The target is the nucleoside diphosphate kinase regulator from Paracoccus.

Target sequence: MSKHMTNSRNRPGRQPKIILDQATVHRIESLGQRLYQSNPTLADRLFGELGRARLVSRDKLPANVVSLGRRVTYRDEATGEEKVVVLTSPEDADISQQRISVLTPIGVALLGLSEGAQFGWNDRTGATRSLTVLRVEAAEAVVI

Starting nanobody, numbered sequentially along its chain: EVQLVESGGGLVQAGGSLRLSCVASGITISTATLAWYRQPPGNERDWVATIFRSSTYYADSVKGRFTVSRDNAKNTLYLQMNSLEPEDTATYYCWDAPRQIWGQGTLVTVSS

Predicted complex (target, then binder):
């Protein structure tokens, strides 16, 4: 037993608002249904975030909000390290290219956050994890 | 402050039915993403069912036997459990996913 079980009911700070467009919610909901078979706790976190999101049309999704295909710089508050990732569907994930699936603990935490927002959750061991979104950049259009 | 309180557990014979309730305070159940988990004696918590908006999701072991629903007027989540089997014996927990809050649990014992 460790000191990781200090505050099971408390949450640091308030939950940040999240914003998603309807098409992205539909796509991620479809992907997330399959996650219930392998990682239902993560699926519940994902669906909890989808359920509280402010829904907008795609053309009104702010450029500074994390969404599929966007590049995100975030700080892991446990280590202080800054990381740059592109948030993707699972089939497009590639860690060597810093492309992470939305169906991961970090991906679920980032989805729909605005620049400056901080998000916290408890991992499977009960330890508090958090991150802060530092910058969101529009997806690069690599069209040939 | 958000609280979840489960009730309705008890002793039931195999083949029987029970309805569990989870009364919520501090959140509005109609817009919440809520789940049922269960912890069999000596084992880890297992996911049972989730309600998200108008969609419901079930573990394979309970599909067709368990139904999750909510009563918005009573701010209550329900788990209707039919055709109970001894392996359904567990403490059942209500879970609020966005806030990561558990209820205290209600014990269900299914005798052969």
């Amino acid at each position: 037993m460790s000191k990781h079980m200090t505050n099971s009911r408390n949450r640091p700070g308030r939950q940040p608002k999240i914003i998603l467009d309807q098409a992205t919610v539909h796509r991620i909901e479809s992907l997330g249904q399959r996650l219930y078979q392998s990682n239902p706790t993560l699926a519940d976190r994902l669906f909890g975030e989808l359920g509280r999101a402010r829904l907008v049309s795609r053309d009104k999704l702010p450029a500074n909000v994390v969404s599929l295909g966007r590049r995100v710089t975030y700080r892991d508050e446990a280590t202080g390290e800054e990381k740059v990732v592109v948030l993707t569907s699972p089939e497009d994930a590639d860690i060597s290219q810093q492309r992470i699936s939305v169906l991961t603990p970090i991906g679920v935490a980032l989805l729909g956050l605005s620049e400056g927002a901080q998000f916290g959750w408890n991992d499977r061991t009960g330890a508090t994890r958090s991150l802060t979104v530092l910058r969101v950049e529009a997806a690069e259009a690599v069209v040939i | 402050e958000v609280q979840l309180v489960e009730s309705g557990g008890g002793l039931v014979q195999a083949g029987g039915s029970l309805r569990l309730s989870c009364v919520a305070s501090g959140i509005t159940i109609s817009t919440a993403t809520l789940a049922w988990y269960r912890q069999p004696p000596g084992n880890e918590r297992d996911w049972v069912a989730t309600i998200f908006r108008s969609s419901t999701y079930y573990a394979d072991s309970v599909k067709g036997r368990f139904t999750v629903s909510r009563d918005n007027a009573k701010n209550t989540l329900y788990l209707q459990m039919n055709s109970l089997e001894p392996e359904d014996t567990a403490t059942y927990y209500c879970w609020d996913a966005p806030r990561q809050i558990w209820g205290q649990g209600t014990l269900v014992t299914v005798s052969s």

All structures here are predicted, and every change in binding is a model's estimate rather than a measurement.

## Round 1: R99N

R99N, in CDR3, scores above the starting design and becomes the parent. The arginine only grazes target R11, and the asparagine only grazes target P12. Beside it, binder Q100 gains a further hydrogen bond to target N122, while the backbone of binder P98 loses its bond to target Q15. The benefit may come from a small adjustment of the loop, or from removing a positive charge near another arginine.

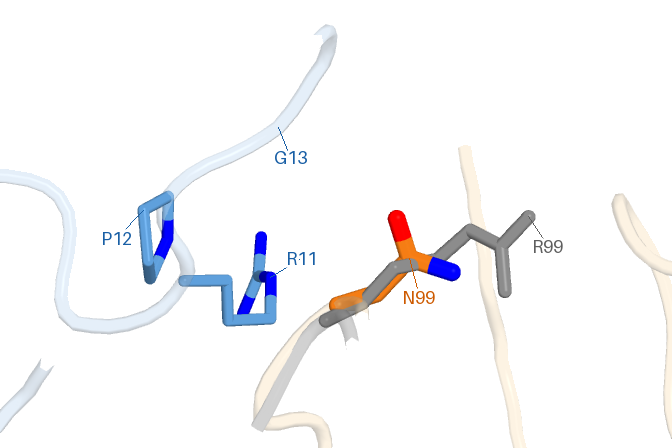
R99N, with the old side chain in gray, the new one in orange and target R11, P12 and G13 in blue. Throughout, dashed lines are the polar contacts of just the one model drawn; the text follows the consensus of the predictions, so the two can differ.

## Round 2: F52N and Y57E

Together, the CDR2 edits F52N and Y57E score below the parent. Binder F52 lies against target E29, F47, L50 and G51; asparagine keeps only F47 and adds a hydrogen bond to target Y36. Binder Y57 covers target Q33, Y36 and F47 and hydrogen-bonds to Q33, whereas glutamate reaches only Y36. The binder shifts, its S55 bonding to target Q33 and its R53 releasing the backbone of target L50. The new polar contacts probably cannot replace the lost aromatic packing.

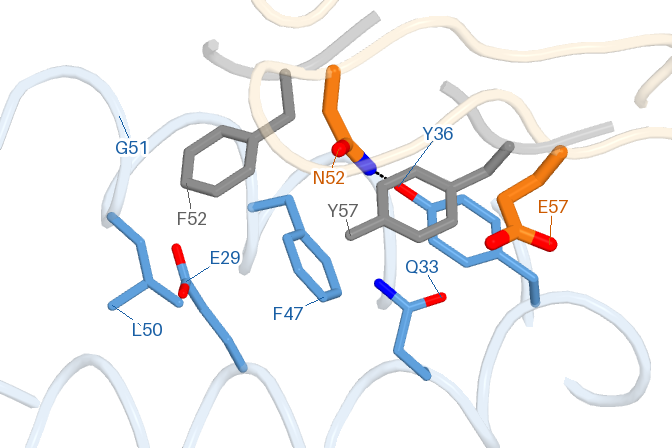
F52N and Y57E with target E29, Q33, Y36, F47, L50 and G51.

## Round 3: F52R

F52R scores far below the parent. Arginine forms a salt bridge with target E29 and still meets F47, but leaves L50 and G51. Binder T33 and R53 also lose their hydrogen bonds to the target backbone. Charge pairing appears a poor trade for a ring that fits this largely nonpolar patch.

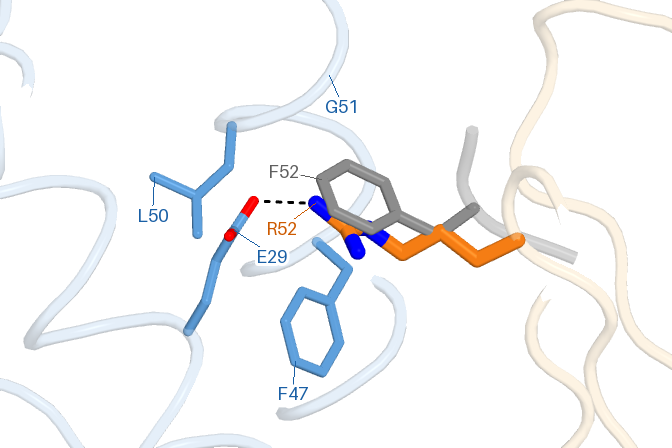
F52R with target E29, F47, L50 and G51.

## Round 4: A97R

With A97R in CDR3, the design scores far below the parent. The alanine rests against target D44 and R45. Arginine makes a salt bridge to D44, but the binder moves: its W95 gains a hydrogen bond to that aspartate, its T50 loses hold of it, and its Y37 loses a bond to target T41. The long side chain probably crowds an already well-surrounded site.

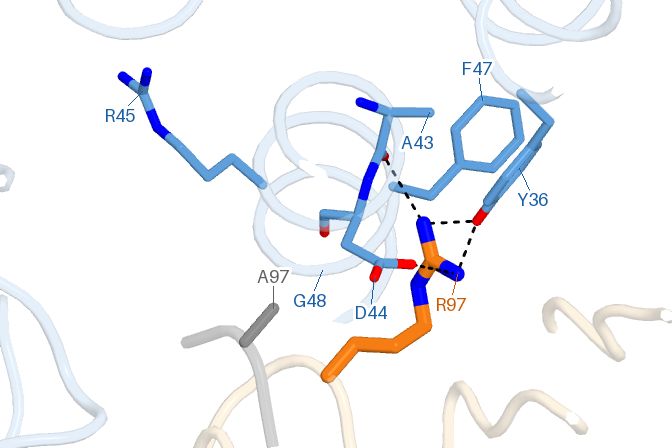
A97R with target Y36, A43, D44, R45, F47 and G48.

## Round 5: F52R and A97P

Pairing F52R with A97P also scores far below the parent. Binder R52 again pairs with target E29 at the expense of L50 and G51, and binder T33 and R53 again lose their bonds to the target backbone. Proline keeps the alanine's contact with target D44 but not R45. Since F52R alone causes a large drop, the proline's own effect is unclear.

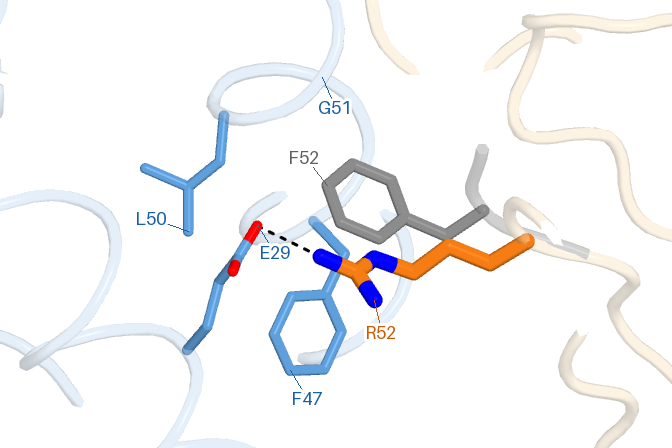
F52R beside target E29, F47, L50 and G51.

## Round 6: A35I and R53K

A35I in CDR1 and R53K in CDR2 jointly score far below the parent. Isoleucine presses on target D44, which alanine only brushes. Binder R53 forms a salt bridge with target E29 and a hydrogen bond to the L50 backbone; lysine makes neither, lying loosely near target V25 and L55. The binder repositions, and its T33 loses the bond to the target F47 backbone. Either added bulk at 35 or loss of arginine's broad hydrogen-bonding group could be responsible.

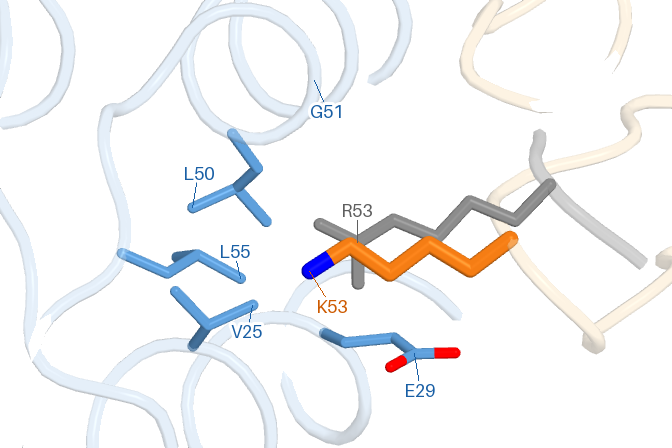
R53K with target V25, E29, L50, G51 and L55.

## Round 7: Y57H

On its own, Y57H scores far below the parent. Histidine retains the tyrosine's contact with target Y36 but gives up Q33 and F47, and binder R53 loses its bond to target L50. The smaller, more polar ring seems unable to span this helical surface.

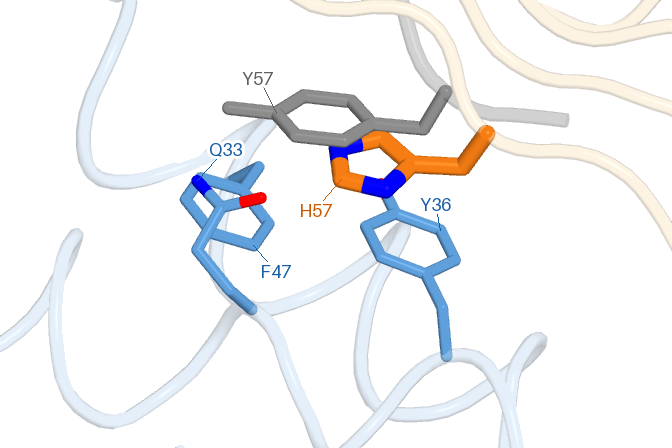
Y57H with target Q33, Y36 and F47.

## Round 8: F52L

The F52L variant scores far below the parent. Of the phenylalanine's partners, leucine keeps only target F47. The binder settles differently, with its Y57 touching target G32 and no longer hydrogen-bonding to Q33. Hydrophobicity alone appears insufficient at 52, where the reach and flat face of a ring probably matter. The contacts do not explain why the double edit of round 2 costs less.

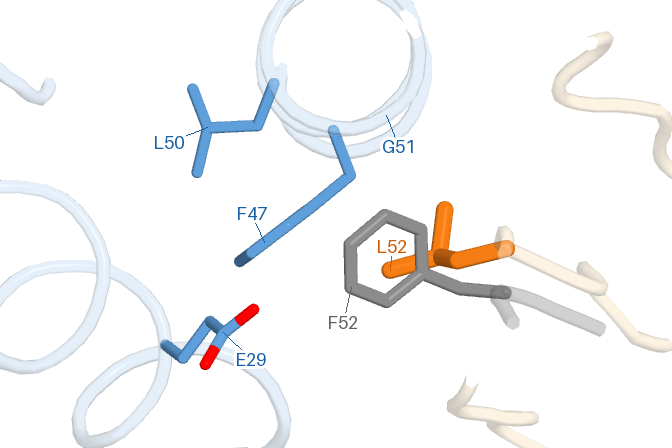
F52L with target E29, F47, L50 and G51.

## Round 9: Q100L and I101H

The CDR3 pair Q100L and I101H scores below the parent. Binder Q100 lies against target W121 and hydrogen-bonds to N122, including its backbone. Leucine has no polar group for those bonds and makes no lasting contact. Position 101 has no stable target partner before or after, so losing the glutamine is the likelier cause, though the edits are not separated.

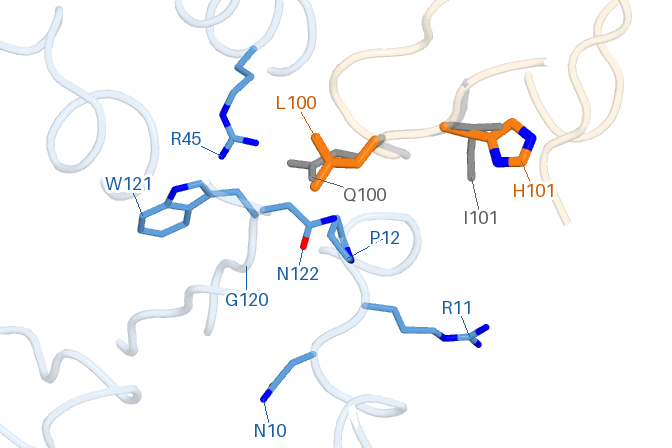
Q100L and I101H with target N10, R11, P12, R45, G120, W121 and N122.

## Round 10: R53I

R53I scores far below the parent. The variant cannot be placed reliably on the target, so its contacts are unknown. Isoleucine's side chain can supply neither the salt bridge to target E29 nor the hydrogen bond to the L50 backbone, which plausibly explains the drop.

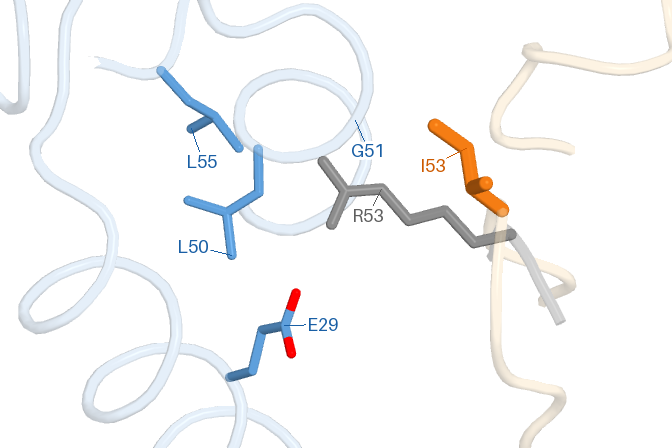
R53I, laid onto the parent's pose, with target E29, L50, G51 and L55.

## Round 11: T33W

In CDR1, T33W scores far below the parent. Threonine sits against target F47 and G48 and hydrogen-bonds to the F47 backbone. Tryptophan keeps only the packing against F47. The binder shifts, gaining contacts with target V25 and the E29 backbone while its T50 separates from target D44. The indole is probably too large for such a close approach to the helix.

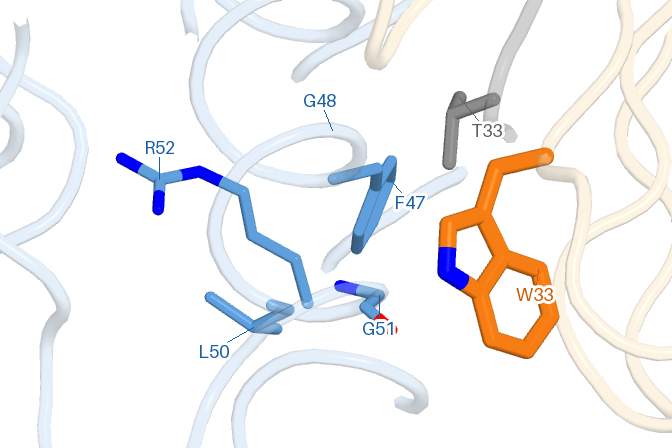
T33W with target F47, G48, L50, G51 and R52.

## Round 12: T31K and A35R

Combining T31K and A35R in CDR1 gives a design that scores far below the parent. Binder T31 and A35 only skim target G51 and D44, respectively, and the variant yields no dependable binding geometry. Arginine may lack room beside D44 despite the complementary charge, but neither edit can be singled out.

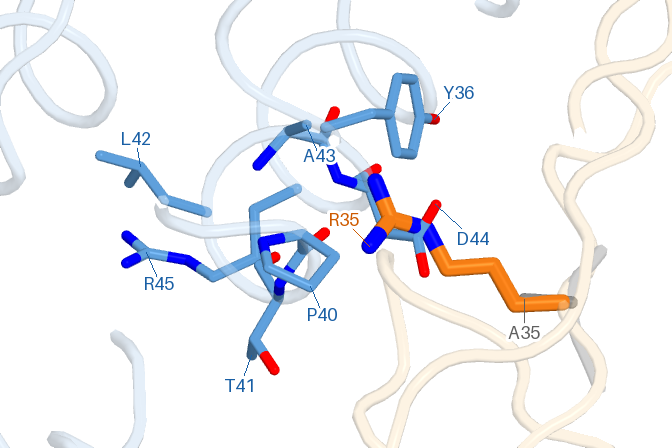
A35R, laid onto the parent's pose, with target Y36 and P40 through R45.

## Round 13: F52Y and Y57F

F52Y with Y57F scores above the parent, and both are carried forward alongside R99N. Binder Y52 keeps the packing against target E29, F47, L50 and G51 and adds a hydrogen bond to E29. Binder F57 still covers target Q33, Y36 and F47, without the hydrogen bond to Q33. Elsewhere, binder Y37 loses its bond to target T41, and binder T50 its packing against target D44. The gain may come from giving E29 a hydroxyl partner while preserving both rings, although neither edit is tested alone.

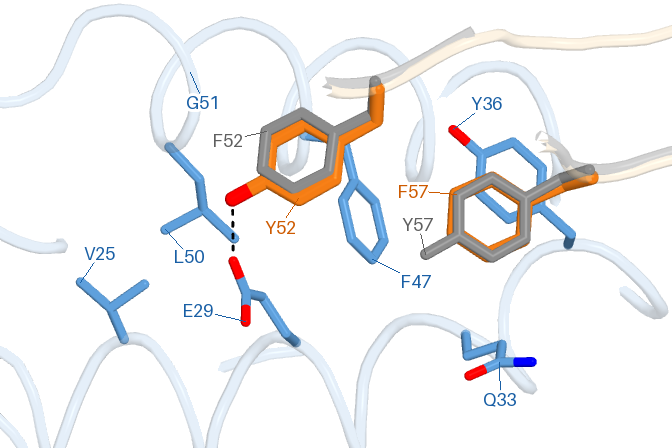
F52Y and Y57F with target V25, E29, Q33, Y36, F47, L50 and G51.

## Round 14: Y52R and N99R

Y52R, combined with the reversion N99R, scores far below the new parent. No trustworthy placement emerges. The edits remove the ring that covers the target patch around F47 and restore a positive charge where the asparagine just reaches target R11. Rounds 1 and 3 suggest that both contribute.

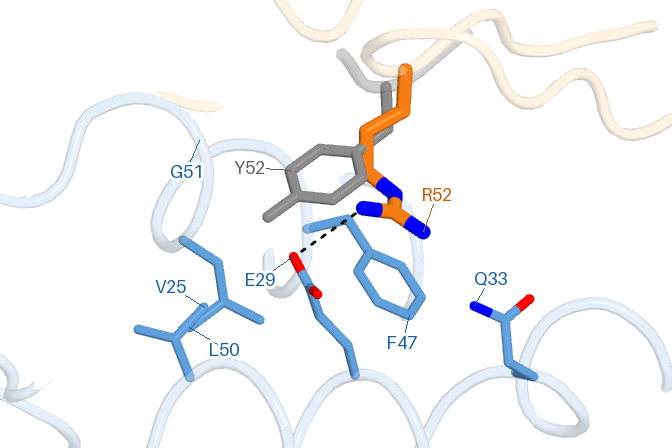
Y52R with target V25, E29, Q33, F47, L50 and G51.

## Round 15: A35L

A35L scores far below the parent. Leucine turns alanine's glancing contact with target D44 into direct packing, while binder Q100 loses its hydrogen bonds to target N122 and meets target R11. As in rounds 6 and 12, bulk beside D44 seems poorly tolerated, and here the edit at 35 stands alone.

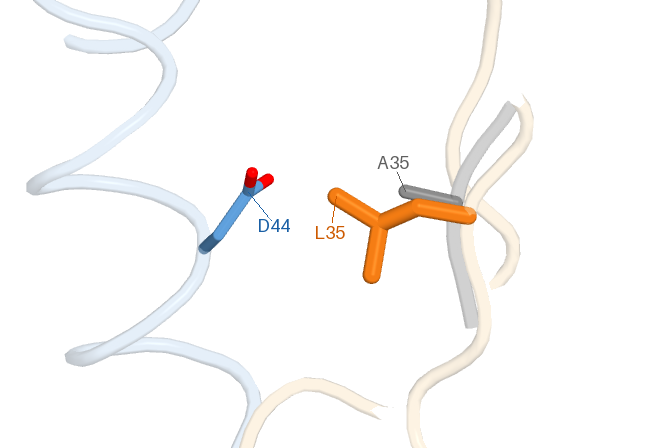
A35L with target D44.

## What the predictions favor

The best design comes from round 13 and carries F52Y, Y57F and R99N. It scores far above the start, and its interface is predicted with confidence.

Final sequence: EVQLVESGGGLVQAGGSLRLSCVASGITISTATLAWYRQPPGNERDWVATIYRSSTFYADSVKGRFTVSRDNAKNTLYLQMNSLEPEDTATYYCWDAPNQIWGQGTLVTVSS

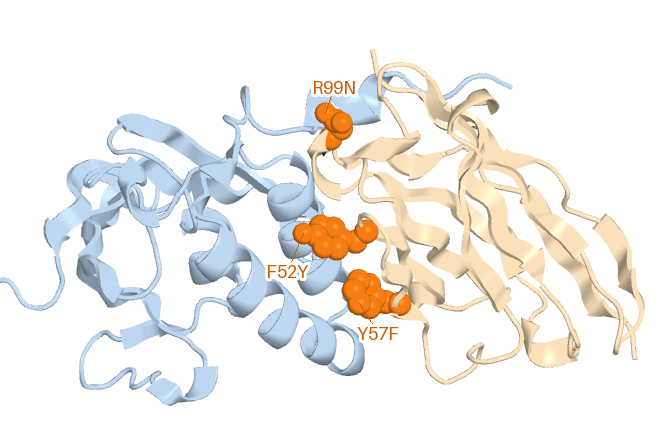
The final complex, with the target in pale blue, the binder in pale orange and side chains that differ from the start as orange spheres.

The predictions favor large aromatic side chains at binder positions 52 and 57, covering the helical surface around target Y36 and F47. Tyrosine at 52 with phenylalanine at 57 is the best pairing tried. They also favor keeping specific hydrogen-bonding groups: binder T33 for the target F47 backbone, binder R53 for the target L50 backbone, and binder Q100 for target N122. At binder position 99, neutral asparagine is preferred to arginine.

Around target D44, the favored arrangement has hydrogen bonds from binder Y37 and T50, with small alanines at 35 and 97. Binder W47 covers target Y36 and P40, though it is never varied, and neither are Y37 and T50.

For predicted binding, avoid bulk at binder positions 33, 35 and 97, nonaromatic residues at 52, smaller polar ones at 57, and aliphatic replacements at 53 and probably 100. New salt bridges to target E29 or D44 do not pay off in these models when they displace existing packing and hydrogen bonds.